User: A methionine sits on a strand of my target, the type IV pilus assembly protein PilZ from Methylococcaceae. What suits the surface around it?

Target sequence: MLEYDEKRNYIRMEIDCDVTYRLAGSDELHHGRCSSISGAGVSFIADRLFDPGKAMEINVIPKNTVTPSMTAFIEVIRSAQQDDGSYEVAATIKSIKGD

Starting 68-residue minibinder: NKSLIKFFISIILLVGEQILKEKNYEEFLIEIKKLIEKNGKEFGLSKKEIKEIFKEIKKYFKEILKQQ

Computed backbone of the complex, before any changes:
């Protein structure tokens, strides 16, 4: 499912996969769902708000055993509560772990 | 940049699986090529890298479909 990003420069790749995430400097690991990824960033569903500018580490976990998990360092752009009470967090990708 | 290329390939594999659940192989190739070209450019990949990734993705999914 393809959806044009509001900036017109992006085609967001809508995906449905598990993620784990944590704030930089924290041991506390949280679970969520990835909703989309593009060259500009990532959107995921979380159980709480995160303030803009927060640095985070996200690990994208594929459902199959062939595709390796992927880790990126991200910075929160915004978060907003959805109708069902969950939070959609949008973040920029700052780097890929291993760079 | 090996880590960036691996990250991109992994995302394309995930999306490709989702597309193939709903579309035939010919439709899949059209969509996945468009995704690789547009998003590869946004990830900063070269034209050569984008071409090689499409080639690898096509080969991978062709092999998977043969096993069914």
């Amino acid at each position: 499912m393809l959806e044009y990003d509001e900036k017109r420069n992006y085609i967001r790749m809508e995906i449905d996969c598990d993620v784990t995430y944590r704030l930089a400097g924290s041991d506390e690991l949280h679970h969520g769902r990835c909703s989309s990824i593009s060259g500009a960033g990532v959107s995921f569903i979380a159980d709480r708000l995160f303030d803009p500018g927060k640095a985070m580490e996200i690990n994208v976990i594929p459902k199959n055993t062939v595709t390796p998990s992927m880790t990126a360092f991200i910075e929160v752009i915004r978060s907003a509560q959805q109708d069902d009470g969950s939070y959609e967090v949008a973040a920029t990708i700052k780097s890929i772990k291993g760079d | 940049n090996k880590s960036l290329i691996k990250f991109f390939i992994s995302i394309i594999l995930l999306v490709g699986e989702q597309i193939l659940k709903e579309k035939n192989y010919e439709e899949f190739l059209i969509e996945i090529k468009k995704l690789i070209e547009k998003n590869g450019k946004e990830f900063g990949l070269s034209k050569k890298e984008i071409k090689e990734i499409f080639k690898e993705i096509k080969k991978y999914f062709k092999e998977i479909l043969k096993q069914q």

Advisor: All structures and binding outcomes here are computed, with no experiment behind them. The starting binder, our initial parent sequence, has no reliable pose, so its contacts are unknown.

User: What is the net effect of the mutation L13A, in the binder's helix 1?

Advisor: A predicted loss in binding. The pose stays uncertain, so contacts cannot explain it.

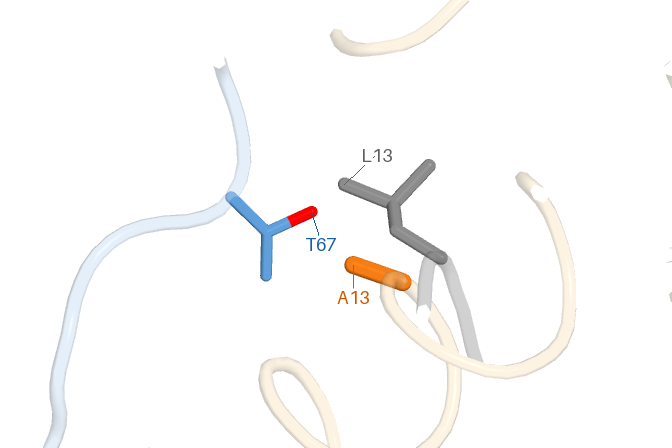
L13A near target Thr67, with the old side chain gray, the new orange and target residues blue. Each close-up shows one of several predicted models, with close polar atoms joined by dashes; the description keeps to bonds found in a majority of the models.

User: Does F7Y in helix 1, with N39D and E42D in helix 2, outperform the parent sequence?

Advisor: No, it is predicted to underperform. No dependable pose emerges to show why.

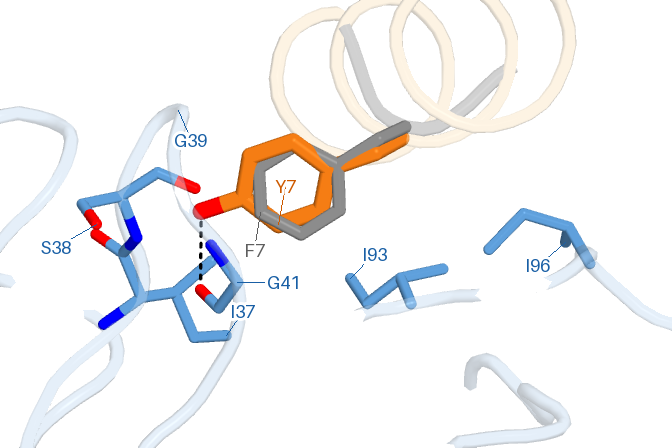
F7Y near target Ile37, Ile93 and Ile96, with the old binder overlaid on the new pose.

User: Better, worse or tie: L14Q in helix 1, with K34Q and E42V in helix 2?

Advisor: Worse, as modelled. Placement remains unresolved, and no single mutation can be blamed.

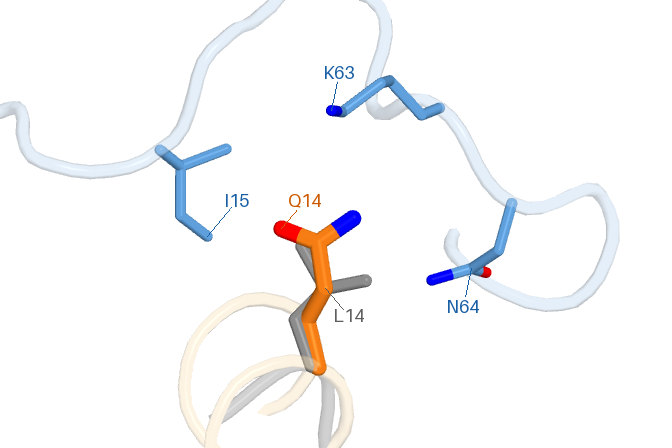
L14Q near target Ile15, Lys63 and Asn64, with the old binder overlaid on the new pose.

User: What do L4F and F7V in helix 1, plus F43I in helix 2, do overall?

Advisor: They weaken predicted binding, again without an interpretable pose.

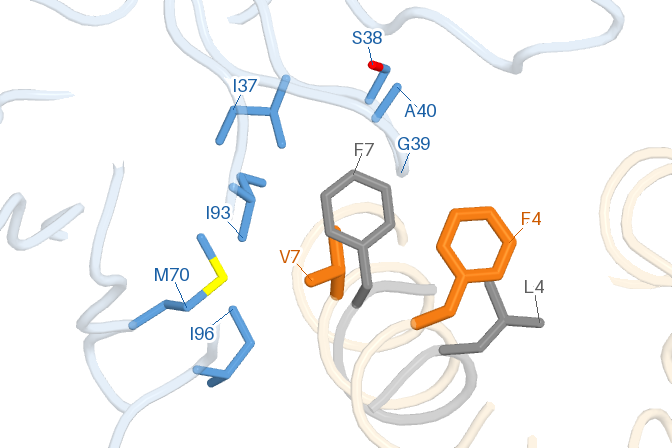
F7V and L4F near target Ile37, Met70 and Ile96, with the old binder overlaid on the new pose.

User: Do I32F, N39Q and F43L, all in helix 2, beat the parent sequence?

Advisor: No, this candidate is expected to underperform, and its docking is too uncertain to suggest a cause.

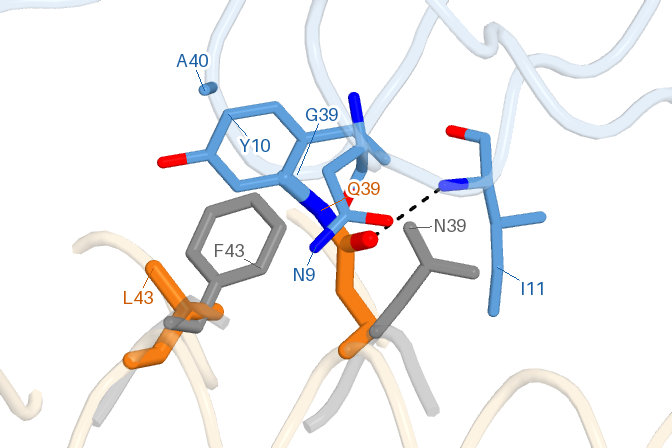
N39Q and F43L near target Tyr10, Ile11 and Gly39, with the old binder overlaid on the new pose.

User: How would you tag N1P at the N-terminus, with L14I and E42D?

Advisor: Better, by prediction, and it becomes the parent sequence. A credible pose appears: Ile14 rests against target Ile15 and Pro62, Asp42 meets target Tyr10, and Pro1 grazes target Asp99. Isoleucine's branching may suit that hydrophobic patch, though no mutation is isolated.

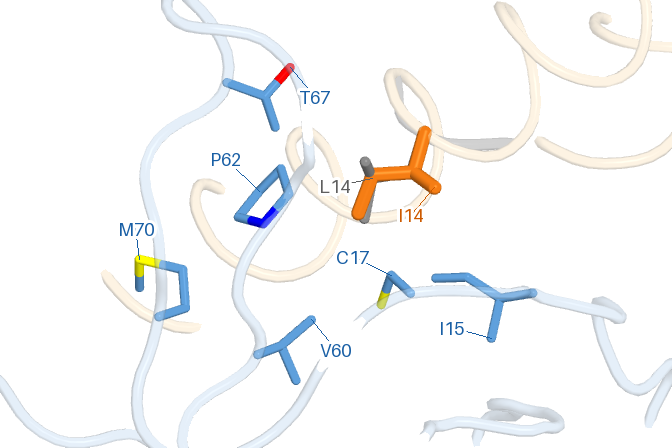
L14I near target Ile15, Cys17 and Pro62.

User: Binder Asn39 touches target Met13 and hydrogen-bonds to target Ile11's backbone. What is the net effect of N39S?

Advisor: A predicted gain, carried forward. Ser39 loses the hydrogen bond but keeps target Met13, which binder Leu35 and Phe43 now also reach. Binder Ile11 and Lys38 lose their packing on target Ile15 and Ile11, respectively. The smaller residue may let helix 2 settle around the methionine.

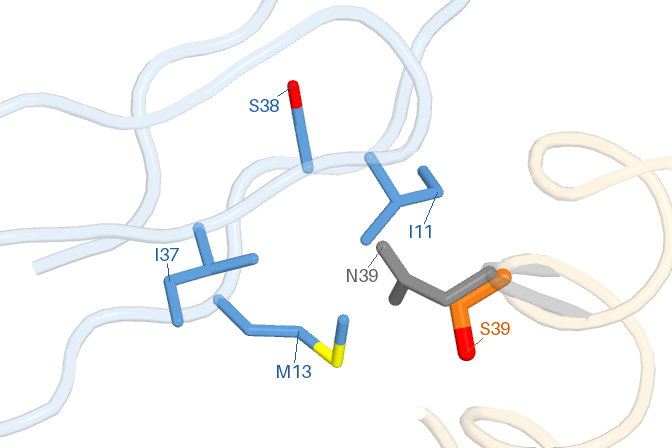
N39S near target Ile11 and Met13.

User: Binder Ser10 in helix 1 touches target Met70, while Ile57 in helix 3 has no steady partner. Does S10T with I57A outperform the parent sequence?

Advisor: Yes, in the model, and both are kept. Thr10 retains target Met70, adds target Thr67 and hydrogen-bonds to target Pro68's backbone. Binder Lys6, Phe7 and Glu63 gain contacts, while Ile14 leaves target Pro62. Threonine's extra methyl may improve packing, but Ala57, still without a partner, could contribute indirectly.

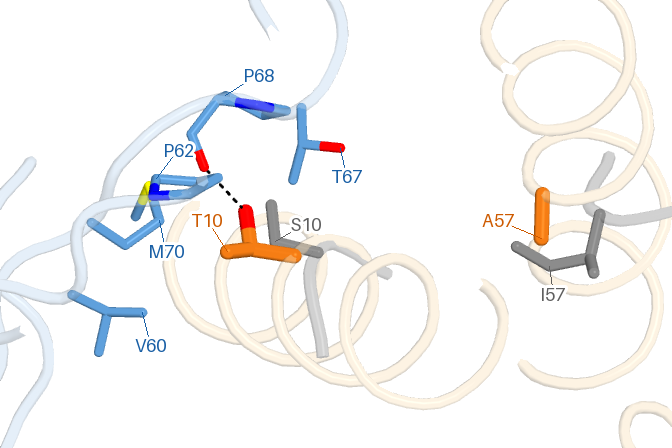
S10T and I57A, with target Thr67, Pro68 and Met70.

User: Binder Gln18 hydrogen-bonds to the backbone of target Glu14 and Asp16, Asp42 engages target Tyr10 and Ile11, and Tyr60 touches target Val66. Better, worse or tie for Q18E, D42K and Y60I, one per helix?

Advisor: Far worse in predicted binding, with no reliable pose. Losing glutamine's hydrogen-bond donor, reversing a charge or removing the ring could each contribute.

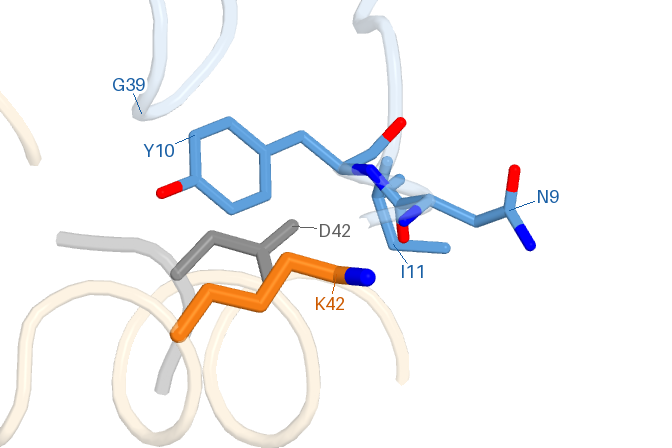
D42K near target Tyr10 and Ile11, with the candidate overlaid on the earlier pose.

User: In helix 1, Phe7 nestles among target Ile37, Met70, Ala72, Ile93 and Ile96, and Val15 touches target Ile15. What is the net effect of F7N with V15M?

Advisor: A large predicted loss, and the pose becomes uncertain. Small, polar asparagine probably fills that hydrophobic pocket poorly, although V15M may share the blame.

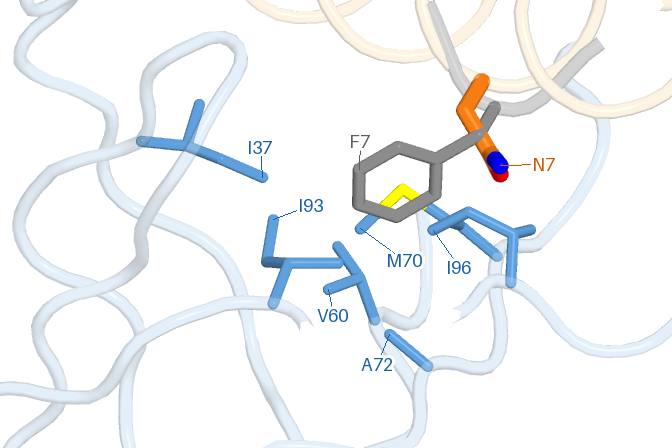
F7N near target Ile37, Met70, Ala72, Ile93 and Ile96.

User: Binder Lys2 has no steady partner, Ser3 touches target Ile96 and hydrogen-bonds to target Gly98, and Lys38 grazes target Ile11. Do K2P, S3A and K38E beat the parent sequence?

Advisor: Yes, they are predicted to outperform it, and all carry forward. Binder Ala3 and Leu4 make backbone hydrogen bonds to target Asp99, which Pro2 brushes. Leu4 also gains target Ile96, and Glu38 lies against target Ile11. Proline and alanine may organize the start of helix 1, though their effects cannot be separated from Glu38's.

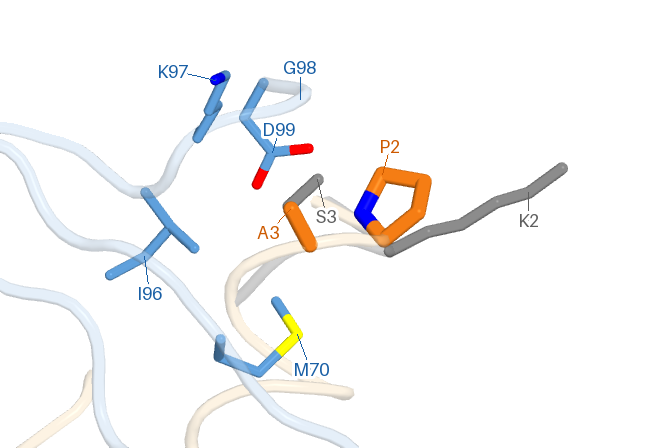
S3A and K2P near target Ile96, Gly98 and Asp99.

User: Binder Ile11, midway along helix 1, contacts target Met13 and Ile37. Which tag fits I11P?

Advisor: Far worse, as computed. Proline keeps both partners, but binder Leu4 loses target Ile96 and Asp99, and Lys6 loses target Met70. Lacking a backbone NH, proline probably distorts the middle of a helix, whereas the first turn can accommodate it.

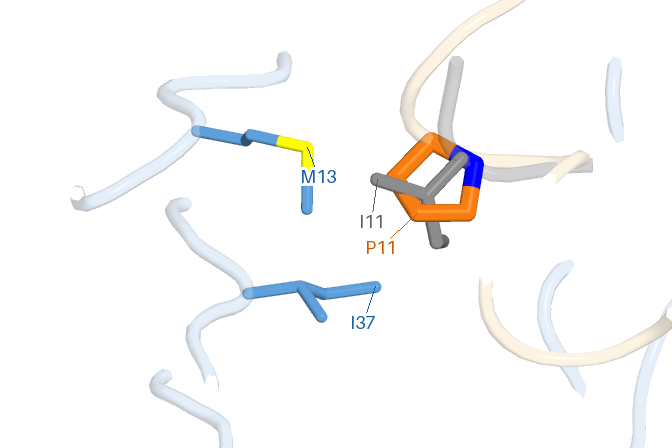
I11P near target Met13 and Ile37.

User: Binder Lys6 touches target Met70, and Tyr60 touches target Val66. What is the net effect of K6L and Y60L alongside I11P?

Advisor: A predicted loss. All three positions keep their partners and Leu6 adds target Pro68, but binder Leu4 again disengages, consistent with a distorted helix.

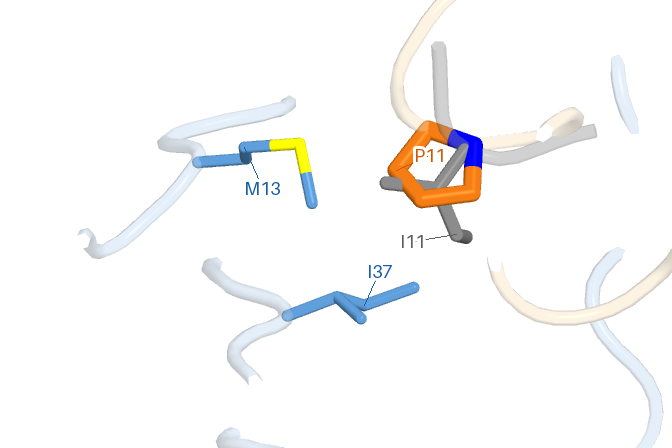
I11P beside target Met13 and Ile37.

User: Binder Leu35 in helix 2 leans on target Met13. Does L35I with I11P and Y60L outperform the parent sequence?

Advisor: No, it falls far short in predicted binding. The mutated positions hold their contacts, yet binder Leu4 detaches and Ala3 loses target Gly98. Proline remains the likely cause.

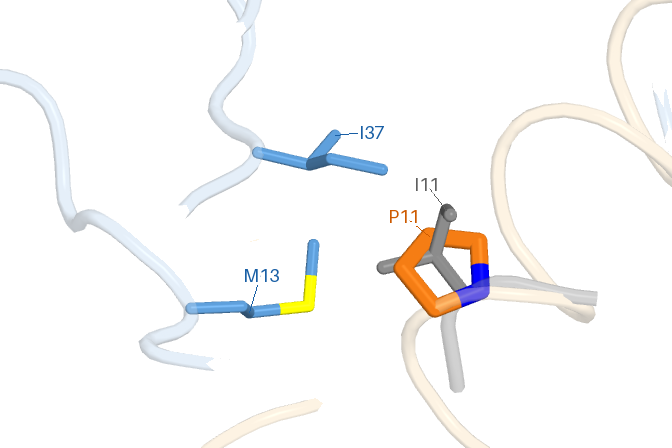
I11P with target Met13 and Ile37.

User: Binder Glu27 in helix 2 has no lasting target contact. Better, worse or tie for E27D with K6L and I11P?

Advisor: Far worse, by prediction. Asp27 stays unengaged, Leu6 trades target Met70 for Pro68, and binder Leu4 lets go again. None of these accompanying mutations rescues the proline.

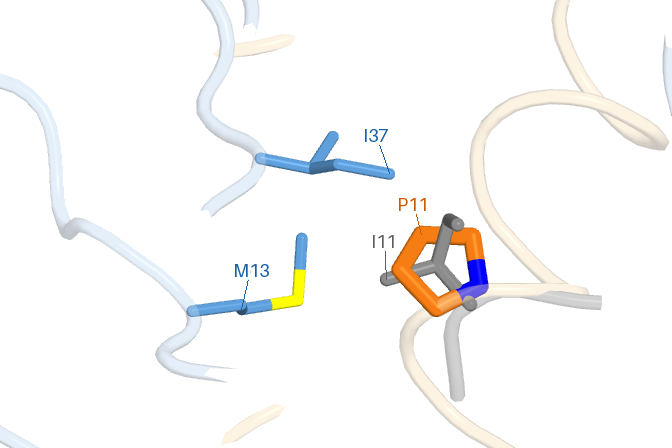
I11P alongside target Met13 and Ile37.

User: Binder Ile12 in helix 1 only skims target Met13. What does I12V do overall?

Advisor: It lowers predicted binding. Val12 has no steady partner, binder Phe7 loses target Ile93, and Gln18 loses its bond to target Glu14, despite gains elsewhere. The longer isoleucine may help position the helix.

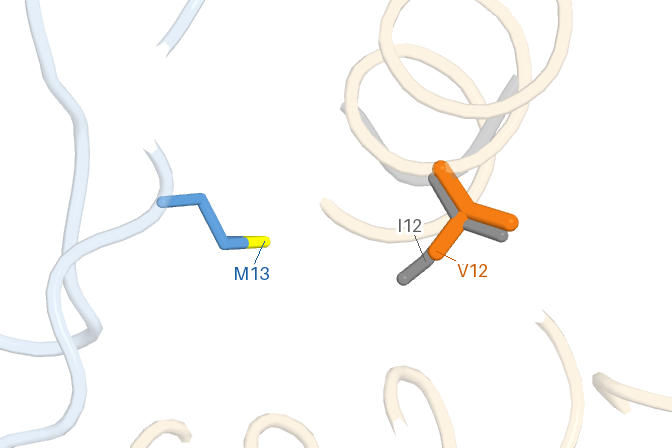
I12V near target Met13.

User: Binder Val15 now grazes target Met13 through Ile15, and Glu63 touches target Val66. Binder Asp42 forms a salt bridge with target Arg8, besides engaging Tyr10 and Ile11's backbone. Do V15Y, D42Y and E63V beat the parent sequence?

Advisor: No, modelled binding is much weaker. Tyr15 spreads onto target Met1, Leu2, Met13 and Ile15, Tyr42 hydrogen-bonds to target Asn9, and Val63 keeps its partner. The added bulk may not repay the lost salt bridge, though no mutation is tested alone.

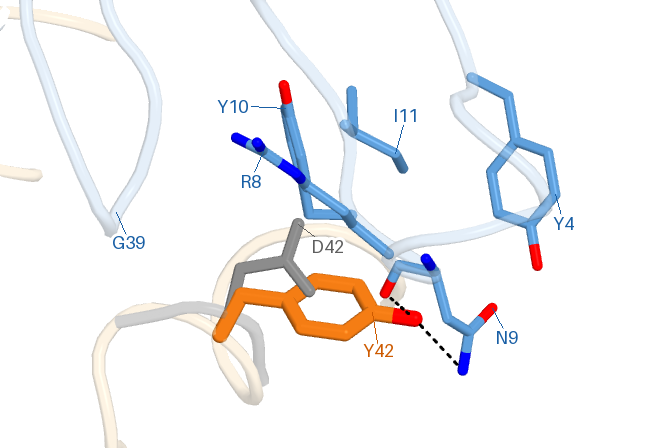
D42Y near target Arg8, Asn9, Tyr10 and Ile11.

User: Binder Ala3 and Leu4 contact target Ile96 and Asp99, and Glu38 contacts target Ile11. How would you tag A3Q, L4Y and E38Q?

Advisor: Worse, in the prediction. Most packing survives, but both backbone bonds to target Asp99 vanish. Larger side chains may keep the helix tip from approaching closely.

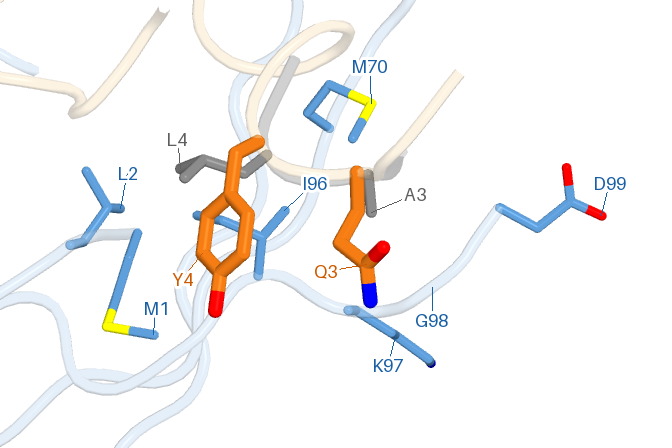
A3Q and L4Y near target Ile96, Gly98 and Asp99.

User: What is the net effect of E38A alone, shortening the side chain that rests on target Ile11?

Advisor: A predicted loss. Ala38 scarcely reaches that residue, and binder Gln18 loses its bonds to the target backbone. Glutamate's length probably supplies useful packing, but the contacts do not explain the distant change.

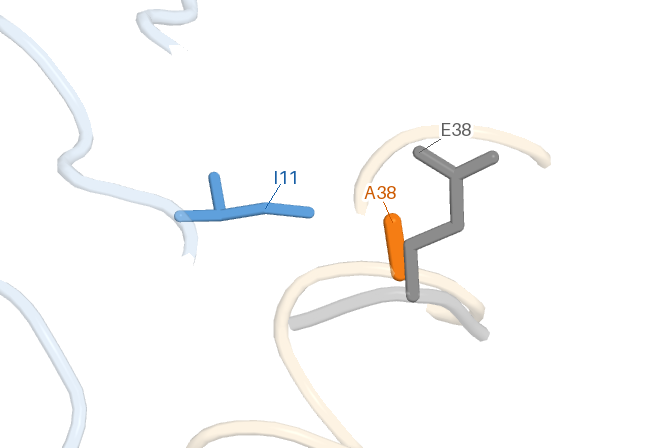
E38A near target Ile11.

User: Which candidate is best overall?

Advisor: The one carrying N1P, K2P, S3A, S10T, L14I, K38E, N39S, E42D and I57A. Its interface is confidently modelled, and its predicted binding is far better than the start's.

Final sequence: PPALIKFFITIILIVGEQILKEKNYEEFLIEIKKLIEESGKDFGLSKKEIKEIFKEAKKYFKEILKQQ

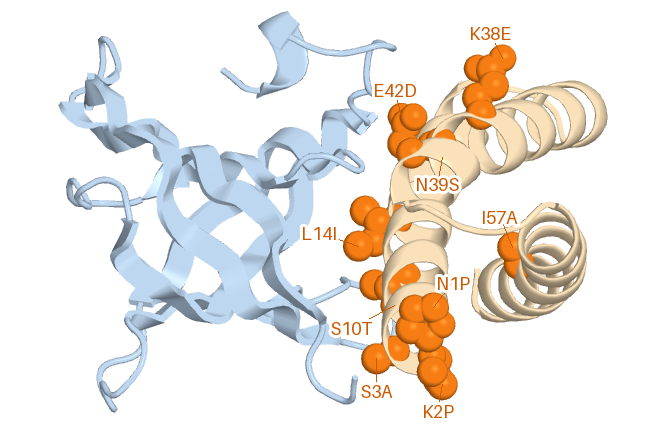
The final complex, with the target pale blue, the binder pale orange and side chains that differ from the start as orange spheres.

User: What does this target want from a binder?

Advisor: The predictions favor a hydrophobic face on helix 1: Phe7 in the pocket around target Met70 and Ile93, Ile11 against target Met13 and Ile37, and Ile14 against target Ile15 and Cys17. Polar Thr10 and Gln18 hydrogen-bond to the target's backbone, while small Ala3 and aliphatic Leu4 offer their own backbone to target Asp99.

On helix 2, they favor small Ser39 with hydrophobic Leu35 and Phe43 around target Met13, long Glu38 against target Ile11, and acidic Asp42 by target Arg8. Helix 3 covers target Val66 with Tyr60, Glu63 and Ile64.

They disfavor proline at binder position 11 and shortening Ile12, Leu13 or Glu38. Less certainly, since those mutations come in groups, they argue against a polar residue at 7, added bulk at 3 and 4, and giving up the acid at 42.